Client: What is the target, and what is its site like?

Consultant: It is a CdiI immunity protein domain-containing protein from an Acetobacteraceae bacterium. The site spans helices and loops, mixing acidic and aromatic side chains near a basic N-terminus.

Client: Here is the target: MKRPPNWFDLVKEIIKDFSDLDHQKRSFYGDEFFASSAAEMCAFALDDYTVDEWLETYYDKLPPRLRDDMTEFVEQAMELPGDSAYDTIEDCLYSPEWVKIRALATSLTEQLEHLPDPKES

And the starting 94-residue minibinder: PSESERELERVKEIGRALLEGVDDPEEAIREMLRAANRIRDLSEENLKTLRRVLLMTMKLYPEEFVKVGREMFEGMKEGPGKEILRRLLEKAEQ

Folding the sequences together gives this model.
């Protein structure tokens, strides 16, 4: 049985996307083939079991602050409203919950930047 | 559920198995692309899901996905699976 070689890289990319307002503006308004709405970003992190499953798998190998902040990220992402809760894309992007999760994702991106892949330890 | 919706559920099941780990990732990706090739049409929401799962698979298994994708591409029928694969193979060359 072989686990995916790039799982940690994918987790970091998803979290970075949550931190990146400029990316979200381009993606939420964009007509790109792989563009993401707010609901699609949450689905990628949670419904596809990418970030939350990684956190569960490696929880005990993470620094305590990082595991707590990752747990909070998963909880905040699960509580984000669906796309229909917002009248406009700008109402979504500048909502308190999206401002909050972007700040958390920014902190997480910094914490993850130099962390060795926990599967190697 | 339509035949295409059942095939999408199979794509999602294979994606989850790949995330957890499998003995033969290339064969799993081949099965995923066969299922994607049988998809005719989907709702807008389900099409987004198909795009997302295939993109995730390429990110998780970049070498295996590109290898199998290139092997299968010319034999796939025109449809959402082939269009997504075309776009992913283009991204991999960048």

Consultant: Every structure here, like every gain, loss or tie, is a computational estimate rather than a measurement. Each design edits the current lead, initially your starting binder.

Client: Take E20Q+R52N. Binder Glu20, in helix 1, grazes target Met1 and Arg3; binder Arg52, in helix 3, rests on target Phe44 and salt-bridges Asp48. Where does this design land relative to the current lead?

Consultant: On par in predicted binding, so neither edit stays. Gln20 has no stable contact, and Asn52 keeps only target Phe44. The bridge seems dispensable in this setting, although the edits could offset each other.

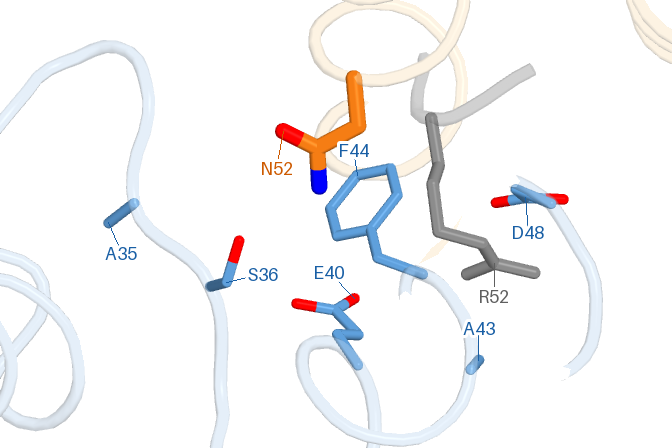
R52N near target Glu40, Phe44 and Asp48, with the old side chain gray, the new one orange and target residues blue. Each close-up shows one of several predicted models, with close polar atoms joined by dashes; some don't hold up in repeat predictions, and the text doesn't count them.

Client: Binder Leu18, in helix 1, brushes target Pro4, while the binder's loop residue Val22 skims target Met1 and Lys2. Tell me whether L18Y+V22F leaves binding better or worse.

Consultant: Neither; modelled binding is about equal, and the lead stands. Tyr18 still only brushes target Pro4, and Phe22 finds no lasting partner. Both rings probably sit too far out to bury much surface.

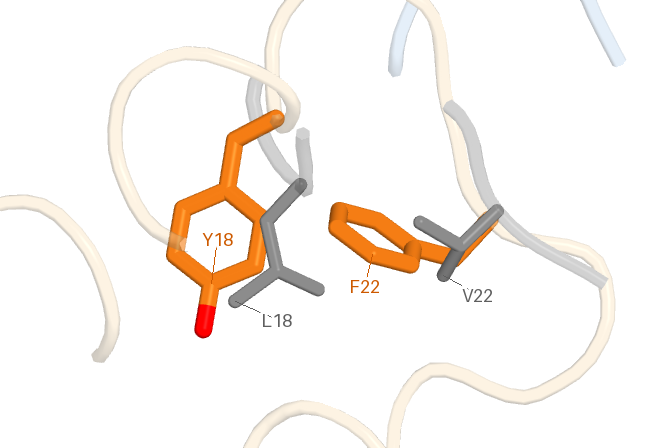
L18Y+V22F, with the old binder laid onto the new pose and no target residue close enough to draw.

Client: Binder Leu19, in helix 1, lies against target Trp7 and Tyr49. Hypothetically, would L19F make binding worse or better?

Consultant: Neither, by prediction, so the lead is unchanged. Phe19 adds target Arg3 and Pro4 to those partners, but binder Tyr61 loses Pro4. The ring may simply trade one contact for another.

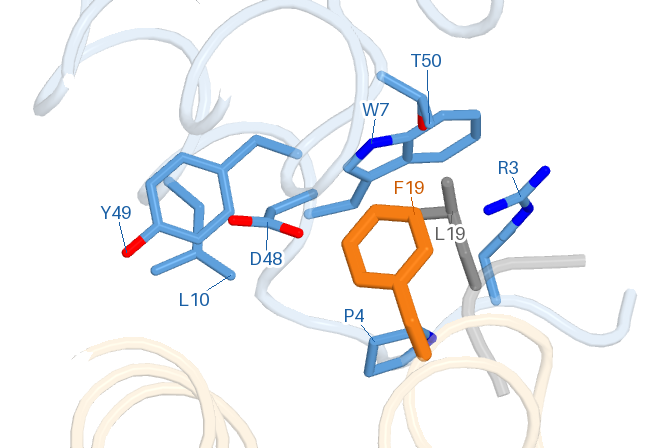
L19F among target Arg3, Pro4, Trp7 and Tyr49.

Client: Explain briefly how L19V, at that same leucine, changes binding.

Consultant: It boosts predicted binding and becomes the current lead. Val19 retains target Trp7 and Tyr49, while binder Leu60 gains a backbone-to-backbone hydrogen bond with target Asn6. A shorter hydrophobic side chain may let the chains settle closer.

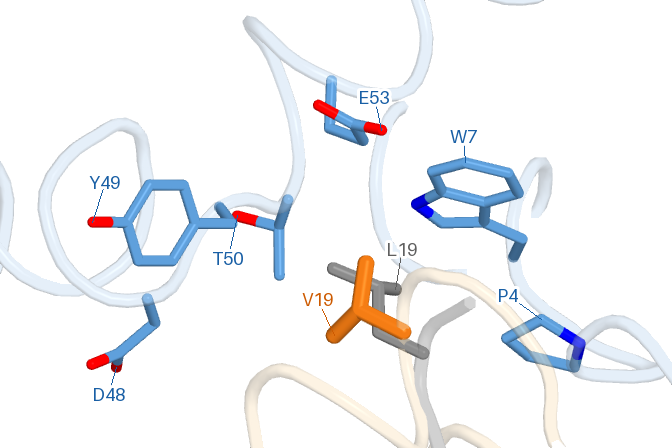
L19V beside target Trp7, Asp48 and Tyr49.

Client: Binder Arg51, in helix 3, leans on target Phe33 and Phe34 and hydrogen-bonds to Phe33's backbone. True or false: R51W would boost affinity.

Consultant: False; predicted affinity falls sharply, so Arg51 stays. This binder cannot be placed reliably, leaving its contacts unknown. Plausibly, rigid tryptophan cannot reproduce arginine's combination of flexible packing and a hydrogen-bonding tip.

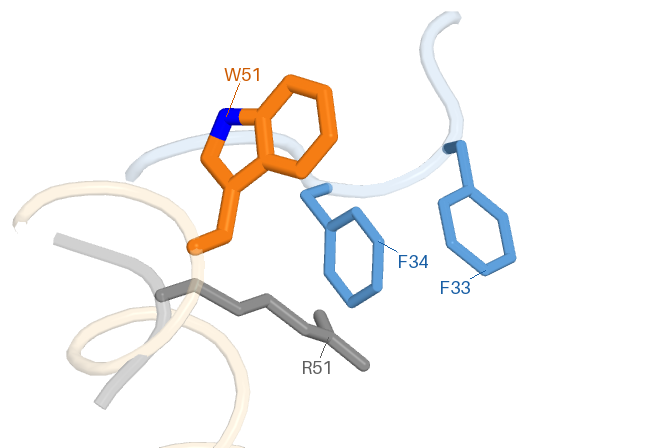
R51W with target Phe33 and Phe34.

Client: Binder Gly21, in a loop, lightly contacts target Met1, Lys2 and Arg3. For G21W, which way does binding move?

Consultant: Downward in the prediction, and the edit is dropped. Trp21 presses against target Met1 and Lys2, but binder Leu60 loses its backbone bond to target Asn6. The added bulk, or the loss of glycine's flexibility, may shift the binder.

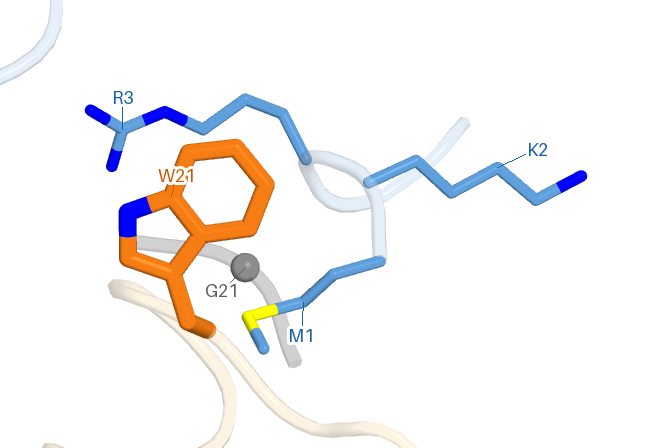
G21W beside target Met1, Lys2 and Arg3.

Client: Binder Met56, in helix 3, contacts target Leu10, Phe44 and Thr50. Where does M56S land against the current lead?

Consultant: Far above it in predicted binding, making it the new lead. Ser56 sits against target Asp48 and hydrogen-bonds to it, and binder Arg52 gains a salt bridge to target Glu40. Packing against target Trp7 and binder Leu60's backbone bond are lost. A small hydroxyl-bearing residue probably suits this acidic stretch enough to outweigh those losses.

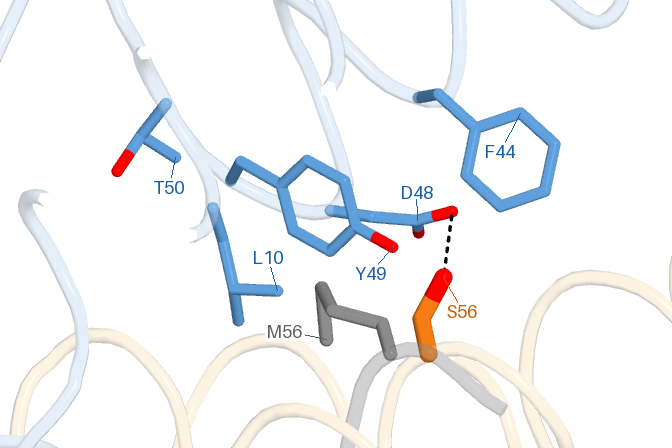
M56S among target Leu10, Phe44, Asp48 and Thr50.

Client: Binder Arg52 now lies across target Ala43 and Phe44, bridging to both Glu40 and Asp48. Tell me whether R52V leaves binding better or worse.

Consultant: Far worse, as computed, so it is discarded. Val52 touches only target Phe44, and binder Arg51 loses its hydrogen bond. Binder Lys48 pairs with target Glu40 instead, but apparently cannot replace an arginine reaching both acids.

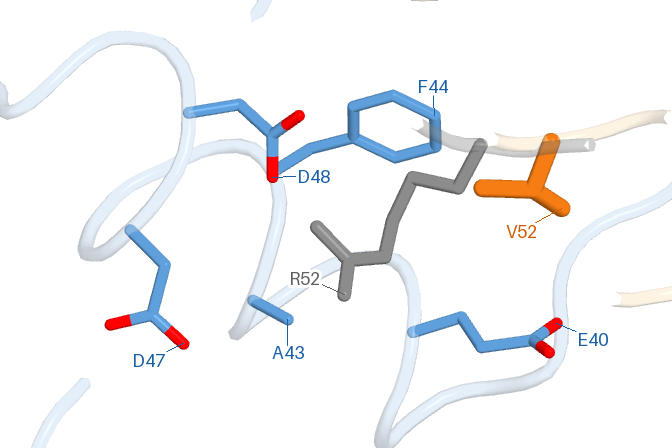
R52V facing target Glu40, Phe44 and Asp48.

Client: Binder Tyr61, in a loop, rests on target Pro4 and hydrogen-bonds to Lys2's backbone. Would Y61E make binding worse or better?

Consultant: Much worse is the prediction, and Tyr61 remains. Glu61 hardly reaches target Pro4, and the hydrogen bond is gone. Aromatic rings stack well on proline, which a carboxylate probably cannot imitate, even near basic residues.

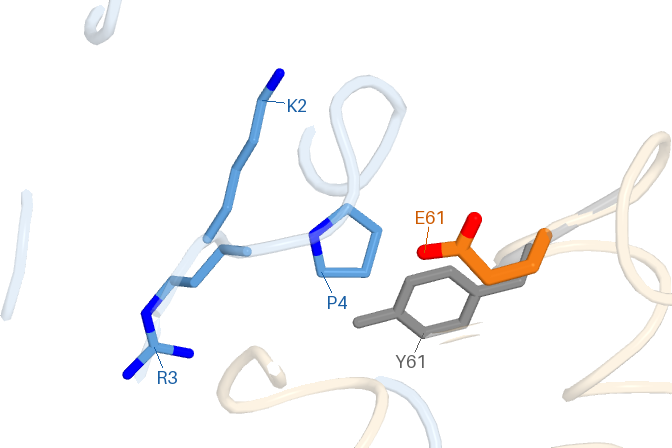
Y61E near target Lys2, Arg3 and Pro4.

Client: In binder helix 3, Lys48 grazes target Glu40, and Leu60 meets target Pro4 and Leu10. How does K48L+L60H change binding?

Consultant: It leaves predicted binding about as is, so the lead holds. Leu48 settles against target Glu40. His60 keeps leucine's partners, adds target Tyr49 and hydrogen-bonds to Asp48's backbone. The contacts do not explain why these additions bring no gain.

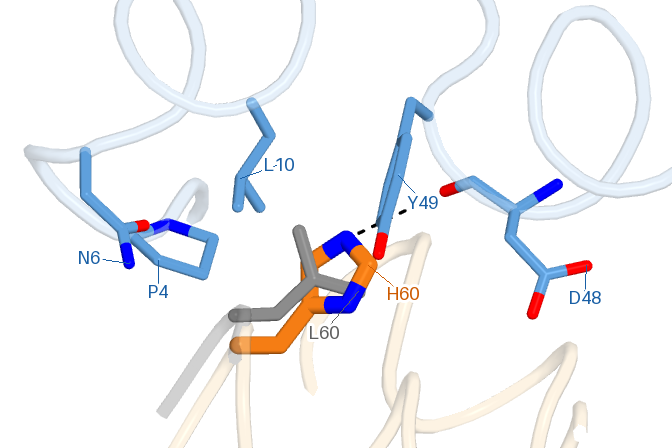
L60H among target Pro4, Leu10, Asp48 and Tyr49.

Client: Binder Arg87, in helix 5, lies on target Phe33 and Phe34. True or false: R87K would raise affinity.

Consultant: True, expected affinity rises, and this becomes the current lead. Lys87 touches the same rings. Elsewhere, binder Thr49 gains a hydrogen bond to target Glu40, while binder Val19 and Ser56 meet target Asp48 and Phe44, respectively. The benefit may come from a subtle repositioning.

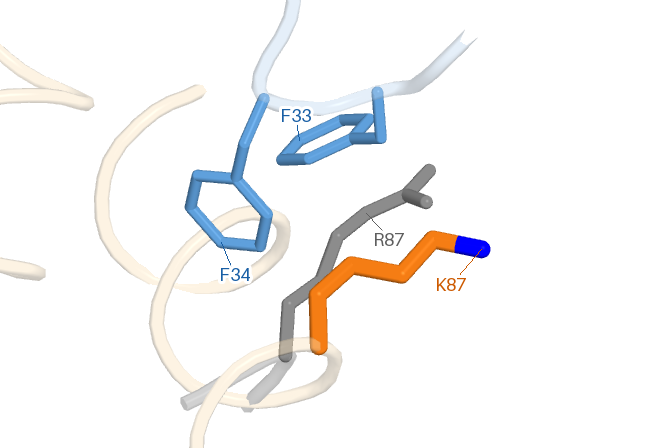
R87K against target Phe33 and Phe34.

Client: Binder Pro62, in helix 4, just reaches target Asn6. For P62H, indicate the direction of any change.

Consultant: No change in modelled binding, so proline stays. His62 makes no consistent contact, though binder Leu60 picks up target Tyr49. This position seems peripheral.

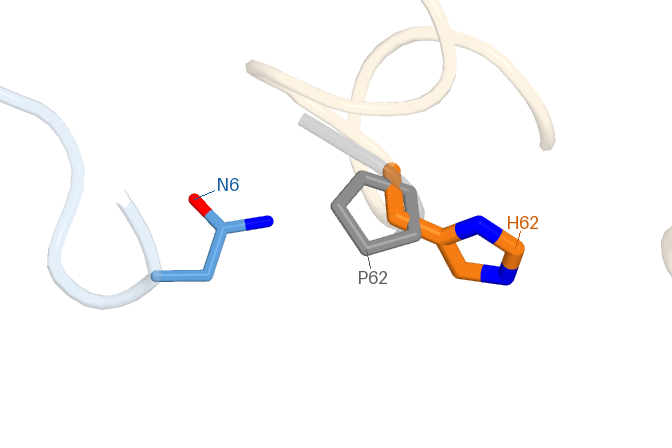
P62H near target Asn6.

Client: Binder Val19 now sits against target Asp48. Where does V19E land relative to the current lead?

Consultant: Far below it in predicted binding, so valine stays. Glu19 makes a backbone hydrogen bond with target Arg3 but brings negative charge close to Asp48. Binder Thr49 loses its hydrogen bond, and Ser56 its packing with target Phe44 and Tyr49. Repulsion probably unsettles the neighboring interface.

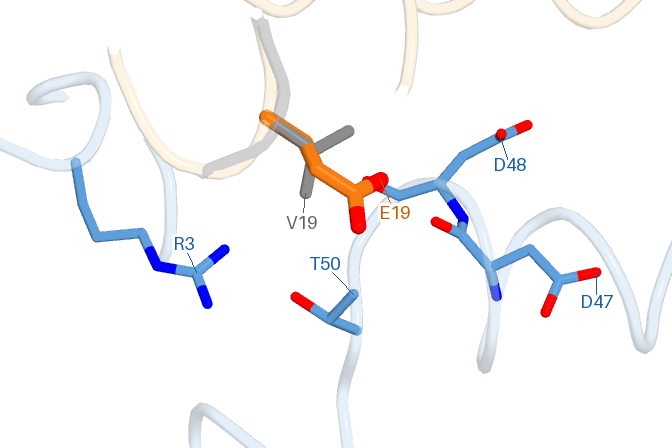
V19E beside target Arg3, Asp47 and Asp48.

Client: Return to binder Arg52, paired with target Glu40 and Asp48. Does R52Y leave binding better or worse?

Consultant: Far worse by prediction, and the lead stands. Tyr52 contacts target Phe44 and hydrogen-bonds to Asp48, but both salt bridges vanish, along with the hydrogen bonds from binder Thr49 and Arg51. A neutral donor seems a poor substitute for positive charge in this lead.

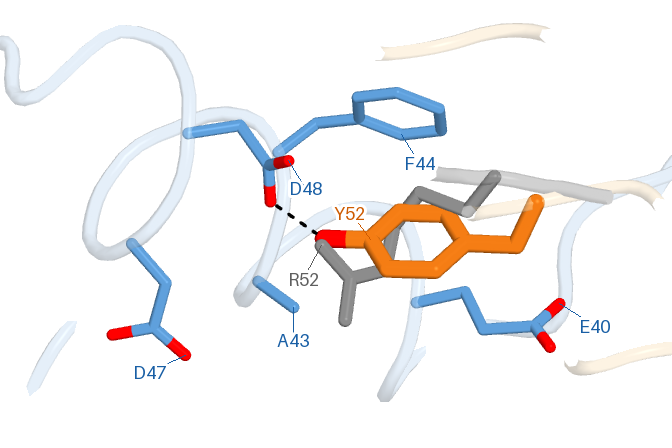
R52Y facing target Glu40, Phe44 and Asp48.

Client: Hypothetically, would V19Y, replacing the binder valine against target Asp48, make binding worse or better?

Consultant: Worse, as modelled, so it is set aside. Tyr19 keeps target Asp48 and makes a backbone hydrogen bond with Arg3, but binder Ser56 and Lys59 lose packing with target Phe44 and Glu13, respectively. Since phenylalanine only matches leucine, and valine beats leucine, compactness may be what helps here.

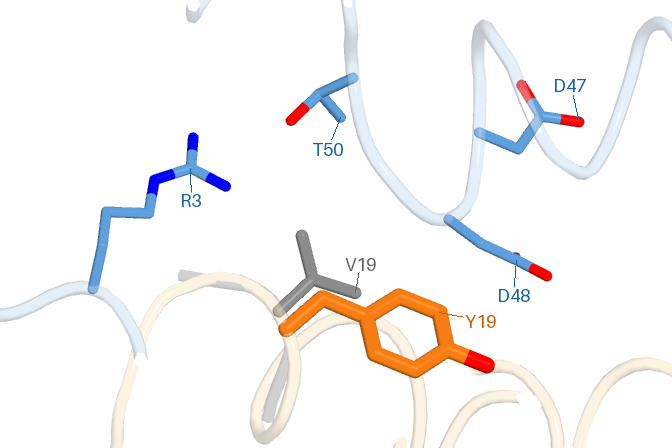
V19Y near target Arg3, Asp48 and Thr50.

Client: Binder Lys87 rests on target Phe33 and Phe34. Explain briefly what K87A does to binding.

Consultant: It leaves computed binding about level, and lysine stays. Ala87 still touches both rings, although binder Glu83 loses target Phe33. Lysine's advantage over arginine may therefore come from shedding the broad guanidinium group, with no need for charge or length.

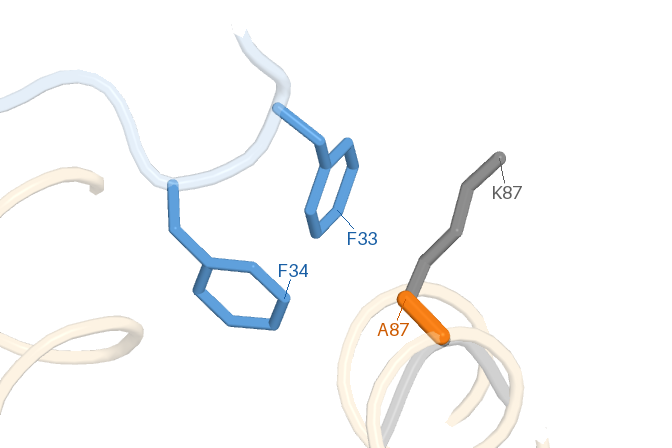
K87A against target Phe33 and Phe34.

Client: Binder Thr49, in helix 3, hydrogen-bonds to target Glu40. True or false: T49H would boost affinity.

Consultant: False; predicted affinity goes down, so threonine remains. His49 also hydrogen-bonds to target Glu40, leaving the decline unexplained by the contacts.

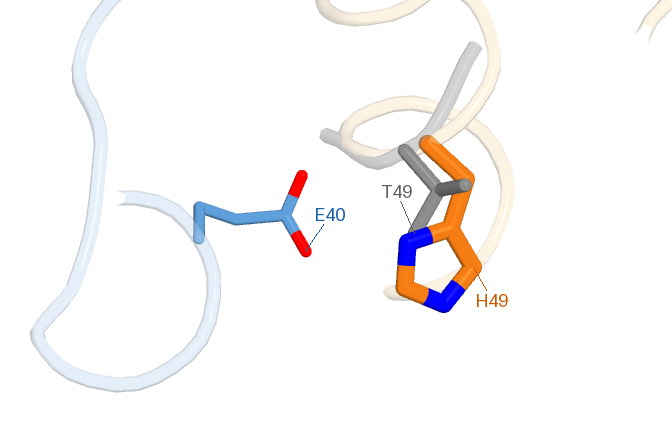
T49H beside target Glu40.

Client: Binder Glu20 skims target Met1, Lys2 and Arg3; binder Leu55, in helix 3, contacts target Phe34 and Phe44. For E20R+L55F, which direction does binding take?

Consultant: Upward: predicted binding improves, and both edits join the lead. Arg20 salt-bridges target Glu53, despite lying against the like-charged Arg3, and Phe55 meets the same rings as leucine. Binder Val19 and Leu60 gain target Tyr49, while binder Thr49 loses its hydrogen bond. Charge pairing and aromatic packing may both help, but neither edit is tested alone.

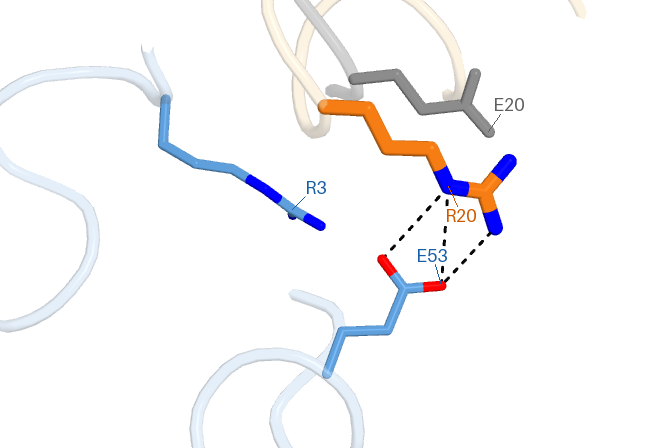
E20R with target Arg3 and Glu53.

Client: Which design comes out best overall?

Consultant: The one carrying L19V+E20R+L55F+M56S+R87K. It is predicted to bind far better than the start, with a confidently modelled interface.

Its sequence is: PSESERELERVKEIGRALVRGVDDPEEAIREMLRAANRIRDLSEENLKTLRRVLFSTMKLYPEEFVKVGREMFEGMKEGPGKEILRKLLEKAEQ

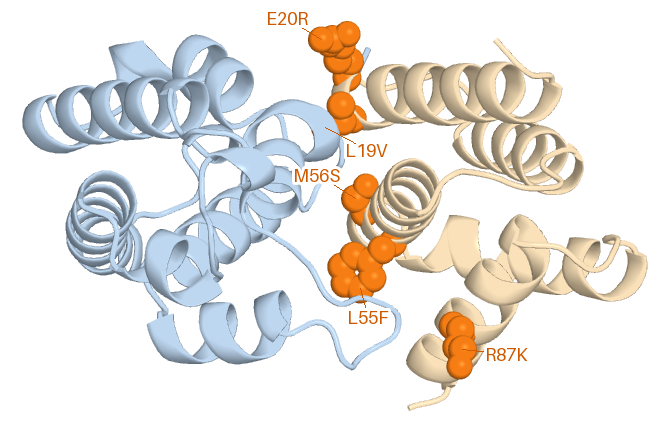
The whole final complex, target pale blue and binder pale orange, with side chains that differ from the start as orange spheres.

Client: So what does this target want from a binder?

Consultant: The predictions favor an interface built on binder helix 3, with Arg52 spanning target Glu40 and Asp48, and small, polar Ser56 beside that aspartate. Asparagine at 52 is tolerated alongside E20Q in the starting binder, so arginine may matter most once it reaches both acids.

They also favor covering target Phe33 and Phe34 with binder Arg51, Phe55 and helix 5, including Ile84 and Leu88; at binder position 87, lysine or alanine serves. Toward the target's N-terminus, they favor compact, nonpolar Val19 and aromatic Tyr61 on the binder, supported by Leu60 and by Lys59's salt bridge to target Glu13. Binder Arg20 and Phe55 have support only as a pair.

On the binder, the predictions argue against glutamate at 19 or 61, tyrosine at 19, tryptophan at 21 or 51, histidine at 49, and valine or tyrosine at 52. They favor matching size and charge to each patch, since extra contacts alone often bring no gain.